The target is an SMI1/KNR4 family protein.

Target sequence: MDRTIDLDQAAATIAERLPRWQALGLVAQPLTWRDEAAAWPRPLLTERSSVHDPDSVGLVLTGPNDTELHVVLFRGGWADIDFCADFDWGDYGSLPTPCLTSAAEFPDHLDRWVRRVWPSTA

Starting binder sequence: MNKREKMKAIREFREASDRFSIEQLAEFLVTLSEEELEFLEQFYAGNRYAQEAFKAAEELIKERQQ

Here is the predicted structure of the unmutated complex.
Amino acid sequence: MDRTIDLDQAAATIAERLPRWQALGLVAQPLTWRDEAAAWPRPLLTERSSVHDPDSVGLVLTGPNDTELHVVLFRGGWADIDFCADFDWGDYGSLPTPCLTSAAEFPDHLDRWVRRVWPSTA
Amino acid sequence: MNKREKMKAIREFREASDRFSIEQLAEFLVTLSEEELEFLEQFYAGNRYAQEAFKAAEELIKERQQ
């Protein structure tokens, strides 16, 4: 269907947060991009300039004690989110997929997901 | 499965899911142990795409038993 989410704007939202996350002891892996034009299986690329028509952007954010948040935002407006906040207590799994209509909605969702895993970032 | 095995299964599924079509993801899933599949189904219970892939994997297994 038609593209609804500006993934470059979403990536900028992530970039703006990196210093704060690092100050809190979190580590972000390089963003991954998937190209709509690529045949399956589609490679995950870390160089934005190698991607002609992005269909997703992915973030892996890791913290202490094997805590982790994984977010993939798709241009169609949905996201896949999974996390581990406390493996020993079973606090891990996937989160409900949102239905975004624009990249402007992404910052509040992203902040909420980060706070779900690391409440001290509230 | 211990913690390390569970985390490895999650990470391998993530990478496959991010790169594969549903059919390719189903082909990946049929290579996993029953224990790994049960864990991933629980972990991704709320993820519709993953659940679609699990269903496709079940169909592949059924096809191969005929």

Every structure and change in binding described here is computed, not measured.

Q: The first trial changes binder Lys3 to Asn, Asp18 to Leu, Arg19 to Lys and Phe43 to Trp. On the target, Lys3 touches Asp66 and Phe87; Asp18 meets Arg34, Leu44 and His70; Arg19 meets Arg42 and Leu44; and Phe43 lies against Asp82, Tyr92 and Gly93, pairing backbones with Ser94. Would the binder hold on more firmly?

A: No, less firmly, by prediction, so the starting design remains the baseline. Leu18 adds target Val72 and Phe74, Trp43 reaches Phe87, and Lys19 keeps arginine's contacts. Losing the salt bridge to target Asp66 and hydrogen bonds to His70 and Ser94 may outweigh the extra packing.

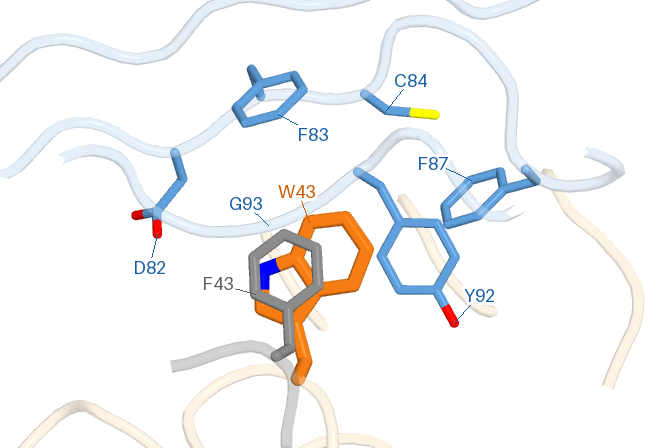
Phe43 to Trp near target Phe87, Tyr92 and Gly93, with the old side chain gray, the new one orange and target residues blue. These views use one predicted model apiece and draw its polar contacts as dashes; only those that persist from model to model count as bonds in the text.

Q: Next, binder Lys6 goes to Leu, Asp18 to Asn, Phe20 to Asn and Phe43 to Tyr. The originals rest against target Phe87, Leu44, Pro41 and Tyr92, respectively. True or false: this costs some binding.

A: True, a large loss is predicted. The binder cannot be placed reliably, so contacts offer no explanation and no single replacement can be blamed.

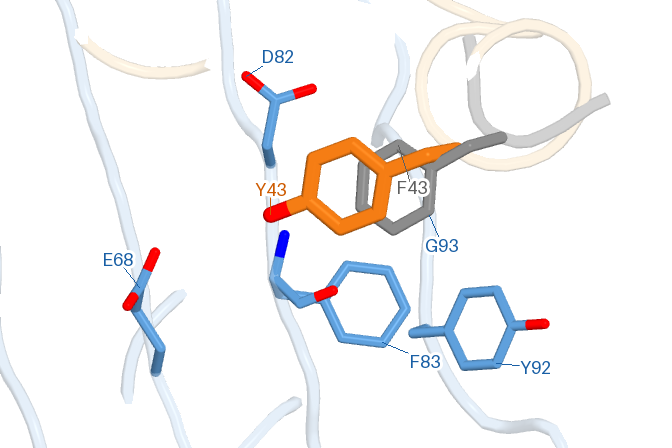
Phe43 to Tyr, with target Asp82, Phe83 and Tyr92.

Q: Binder Lys3 and Arg11 form salt bridges with target Asp66 and Glu68, while Ser17 grazes target Arg34 and Phe20 meets Pro41. My colleague expects poorer binding from Lys3 to Phe, Arg11 to Phe, Ser17 to Gln and Phe20 to Trp. Do you agree?

A: Yes, predicted binding is far poorer, and no dependable structure emerges. Trading positive charges for rings beside acidic target residues is one possible cause.

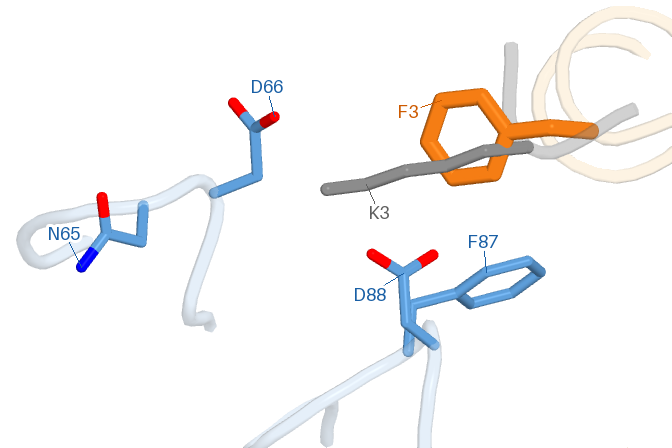
Lys3 to Phe, with target Asp66, Phe87 and Asp88.

Q: Binder Phe20 sits in a loop against target Pro41. What is the verdict on Phe20 to Asp alone: tighter, looser or the same?

A: Looser, as modelled. Asp20 touches target Trp40 and Arg42 instead, while binder Arg11 and Asp18 lose their bonds to target Glu68 and His70. The new charge may shift how the first helix sits.

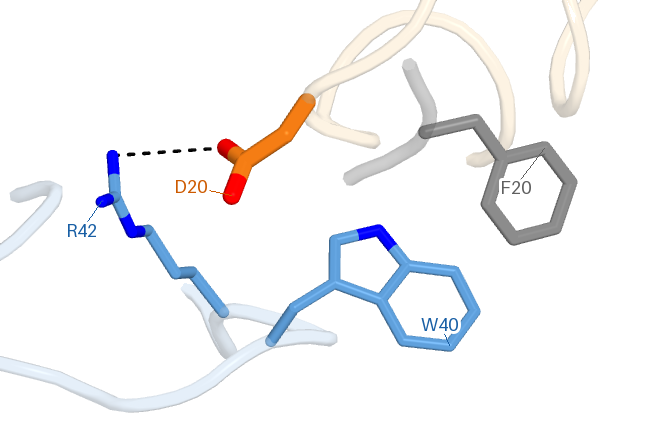
Phe20 to Asp near target Trp40 and Arg42, with the old binder overlaid on the new pose.

Q: Binder Arg19, ending the first helix, pairs backbones with target Arg42 and leans on Arg42 and Leu44. How would Arg19 to Asp affect complex formation?

A: It is predicted to be strongly disfavoured. Asp19 only brushes target Pro41, the backbone bond disappears, and neighbouring contacts go too. Aspartate is probably too short to supply the packing that steadies this pairing.

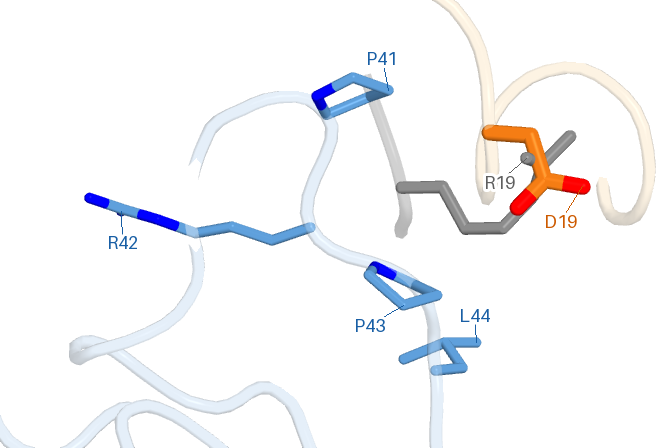
Arg19 to Asp, with target Pro41, Arg42 and Leu44.

Q: Binder Met7, in the first helix, rests against target Asp66 and Phe87. Could you say whether Met7 to Lys is favourable?

A: Yes, it is predicted to be favourable, and it enters the baseline. Lys7 forms a salt bridge with target Asp66 and still touches Phe87, while binder Lys3 switches its bridge to target Asp88. Lysine likely suits both neighbours, offering a hydrocarbon stem to the ring and a charge to the acid.

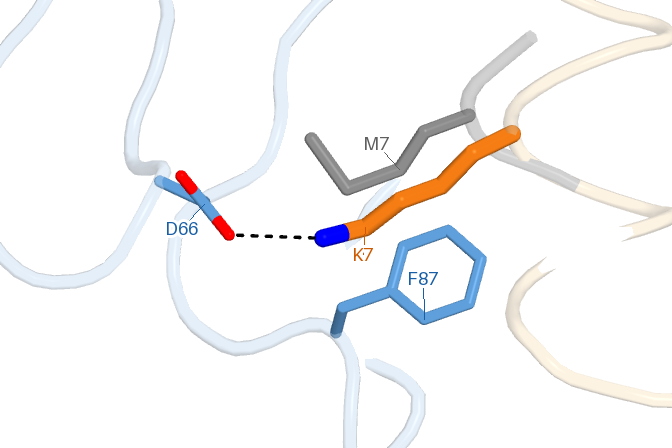
Met7 to Lys, with target Asp66 and Phe87.

Q: Binder Gln24, in the second helix, touches target Trp40. Would Gln24 to Tyr give a firmer hold?

A: No, the computed hold is much weaker. Tyr24 finds no lasting partner, and binder Arg48 and Tyr49 lose contacts with target Trp78 and Asp80. The bulky ring may fit poorly enough to disturb the wider interface.

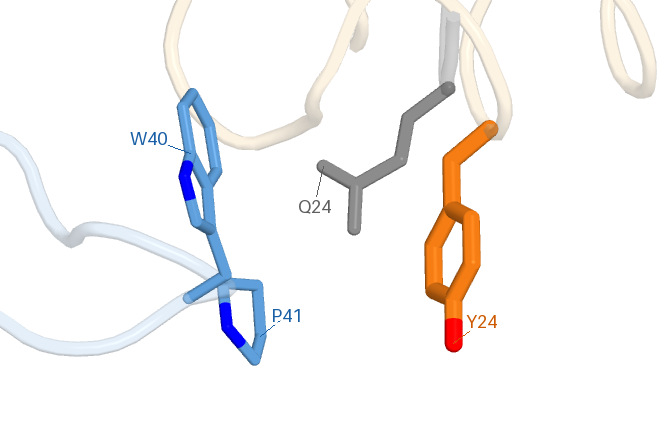
Gln24 to Tyr, with target Trp40 and Pro41.

Q: From the first helix, binder Arg14 forms salt bridges with target Glu68 and Asp82 and a hydrogen bond with His70. True or false: Arg14 to Leu sacrifices binding.

A: True, and the predicted loss is large. Leu14 merely skims target His70, and both bridges vanish. A short nonpolar side chain presumably leaves this acidic patch without a partner.

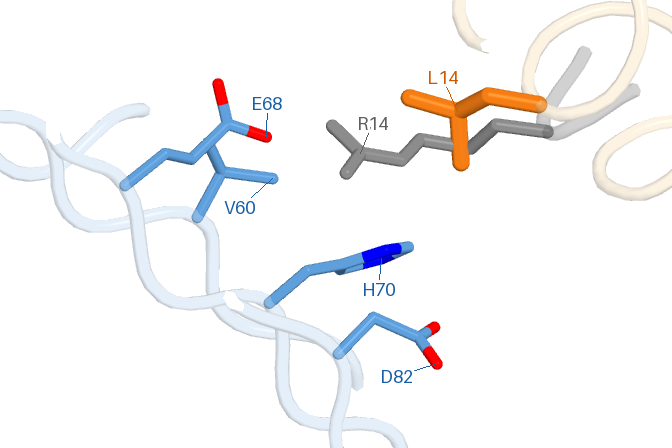
Arg14 to Leu, with target Glu68, His70 and Asp82.

Q: Binder Ile10, a helical turn earlier, hardly reaches target Phe87. Does Ile10 to Tyr bind more poorly than the baseline, as my colleague thinks?

A: Yes, according to the prediction. Tyr10 hydrogen-bonds to target Glu68 and lies against Phe87, but binder Arg14 loses its bonds to target His70 and Asp82. The new contacts seem to displace more valuable ones.

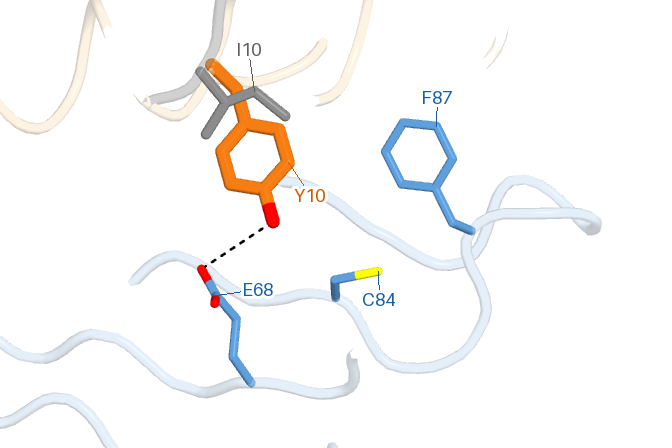
Ile10 to Tyr, with target Glu68, Cys84 and Phe87.

Q: This trial changes binder Phe20 to Tyr, Phe43 to Asp, Tyr44 to Phe and Arg48 to Glu. On the target, Phe20 touches Pro41, Phe43 and Tyr44 share Asp82, and Arg48 meets Trp78 and Asp80. Tighter, looser or the same?

A: Far looser, by prediction, with no trustworthy placement of the binder. The new acids may be repelled by target Asp80 and Asp82, though neither is tested alone.

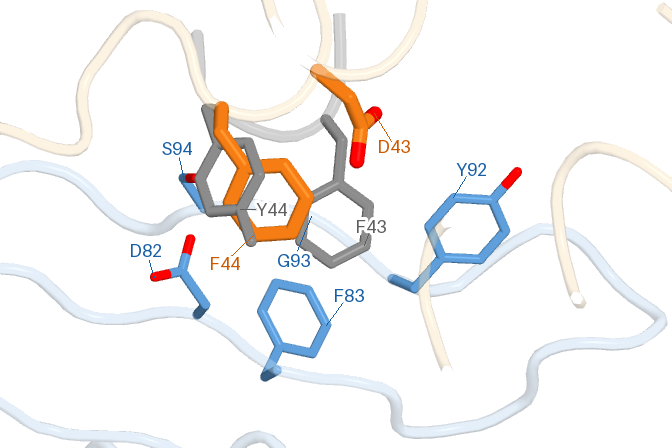
Phe43 to Asp and Tyr44 to Phe, with target Asp82, Tyr92 and Ser94.

Q: Binder Tyr44, in the third helix, lies against target Asp82. What does Tyr44 to Phe alone do to complex formation?

A: Complex formation is predicted to be favoured, and the baseline takes on Phe44. The ring still meets target Asp82, and binder Tyr49 gains contact with target Trp78. The hydroxyl may have been costly to bury, although the contacts reveal little.

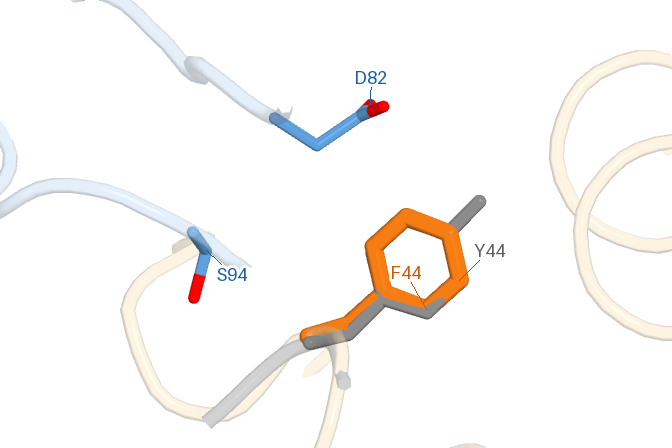
Tyr44 to Phe, with target Asp82 and Ser94.

Q: Binder Lys3 pairs with target Asp88, and Arg14 with Glu68 and Asp82; binder Phe44 touches target Asp82, and Tyr49 meets Trp78 and Asp80. May I ask whether Lys3 to Val, Arg14 to Asn, Phe44 to His and Tyr49 to Asp are favourable together?

A: No, they are predicted to be very unfavourable. Val3, Asn14 and His44 still touch the target, but those salt bridges are gone and Asp49 sits near target Asp80. Poorer charge matching is the likely cause.

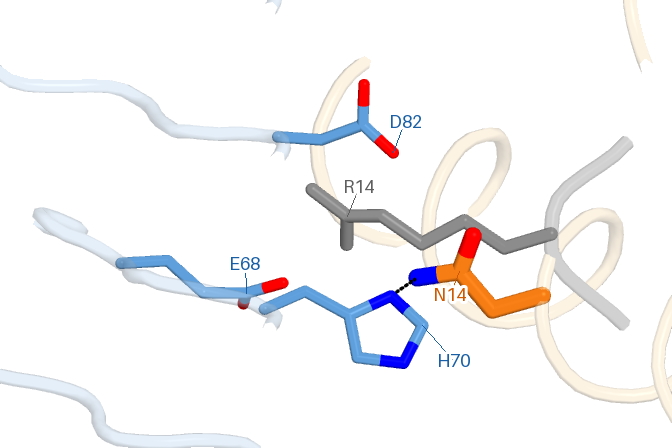
Arg14 to Asn, with target Glu68, His70 and Asp82.

Q: Binder Asp18 and Phe20 touch target Leu44 and Pro41. Binder Phe43 meets target Asp82 and Tyr92 through Ser94, and the loop residue Gly46 bonds through its backbone to target Ser94 and Thr97. Would Asp18 to Asn, Phe20 to Leu, Phe43 to Tyr and Gly46 to Asn strengthen the hold?

A: Yes, the modelled hold is firmer, and all four join the baseline. Tyr43 adds hydrogen bonds to target Asp82 and the Phe83 backbone. Asn46 bonds to the target's Ser94 backbone and nestles against Leu95 and Pro96. Asn18 keeps target Leu44, while Leu20 makes only glancing contact. The new bonds plausibly drive the gain, but no replacement is isolated. Asn18 and Tyr43 also appear in the second trial, so the accompanying replacements matter.

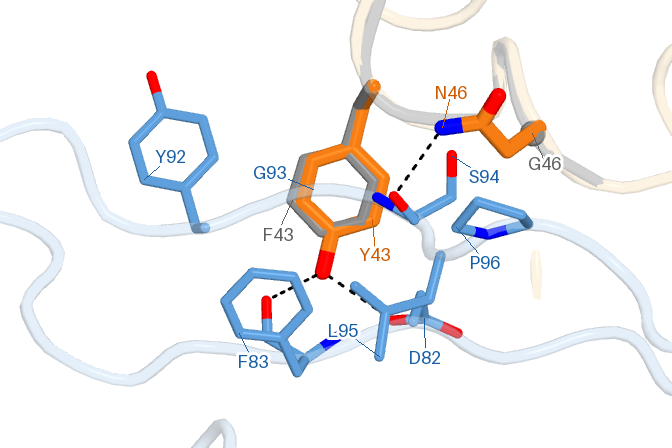
Phe43 to Tyr and Gly46 to Asn, with target Asp82, Phe83, Ser94 and Pro96.

Q: Binder Tyr49, in the fourth helix, hydrogen-bonds through its backbone to target Asp80. True or false: Tyr49 to Arg costs binding.

A: False; predicted binding is about the same, and the baseline keeps Tyr49. Arg49 retains the bond and reaches target Phe74 and Trp78, but repulsion from target Arg34 may cancel the benefit.

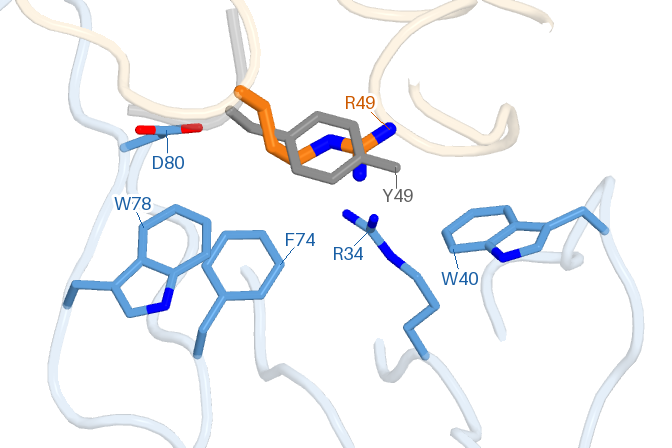
Tyr49 to Arg, with target Arg34, Phe74, Trp78 and Asp80.

Q: Binder Asn18, Arg19 and Tyr49 contact target Leu44, Arg42 and Asp80, respectively, and Leu20 grazes target Arg34, Trp40 and Pro41. My colleague suspects that Asn18 to Trp, Arg19 to Tyr, Leu20 to Met and Tyr49 to His weaken binding. Your opinion?

A: Weaker binding is indeed predicted. Trp18, Met20 and His49 gain no contacts. Tyr19 keeps the backbone pairing but leans on target Pro43 instead of Arg42, a small shift that does not clearly explain the loss.

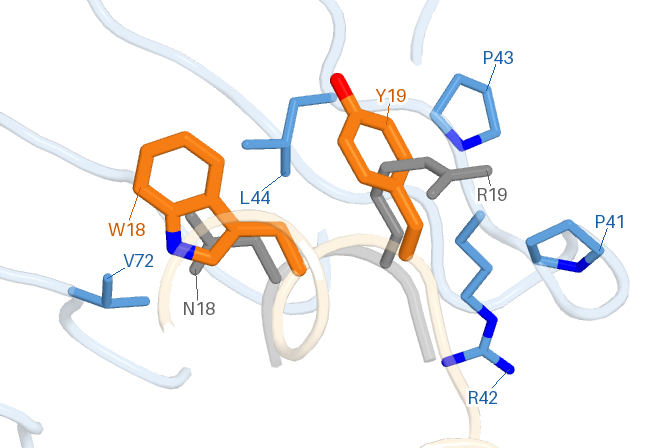
Arg19 to Tyr and Asn18 to Trp, with target Arg42, Pro43 and Leu44.

Q: Binder Leu29, in the second helix, has no consistent contact with the target. Is Leu29 to Ala tighter, looser or the same?

A: About the same, as computed, so the baseline stands. Ala29 also stays clear of the target, which probably explains the indifference.

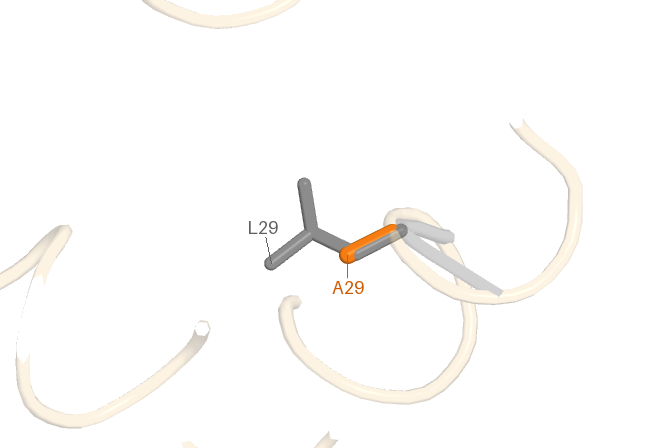
Leu29 to Ala, with no target residue near enough to draw.

The best design overall carries Met7 to Lys, Asp18 to Asn, Phe20 to Leu, Phe43 to Tyr, Tyr44 to Phe and Gly46 to Asn. It has a confidently modelled interface and is predicted to bind far better than the start.

Final binder sequence: MNKREKKKAIREFREASNRLSIEQLAEFLVTLSEEELEFLEQYFANNRYAQEAFKAAEELIKERQQ

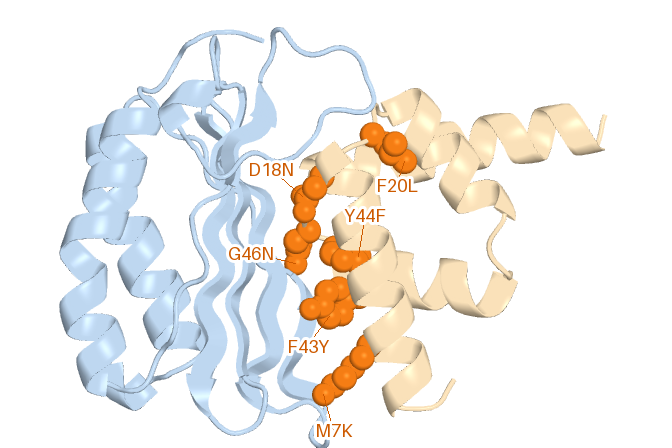
The final complex, with the target pale blue, the binder pale orange and side chains that differ from the start as orange spheres.

The predictions favour long, positive side chains along the binder's first helix: Lys3 and Lys7 for target Asp88, Asp66 and Phe87, and Arg14 for target His70 and Asp82. Binder Arg19 seems to contribute reach and backbone pairing at target Arg42. They also favour rings at binder positions 43 and 44, with tyrosine where its hydroxyl finds partners and phenylalanine next door, followed by Asn46 against target Ser94 through Pro96.

They discourage acids at binder positions 19 and 20, shortening Arg14, and tyrosine at positions 10 and 24. Less certainly, since the evidence comes from combined replacements, they discourage negative charge facing target Asp80 and Asp82.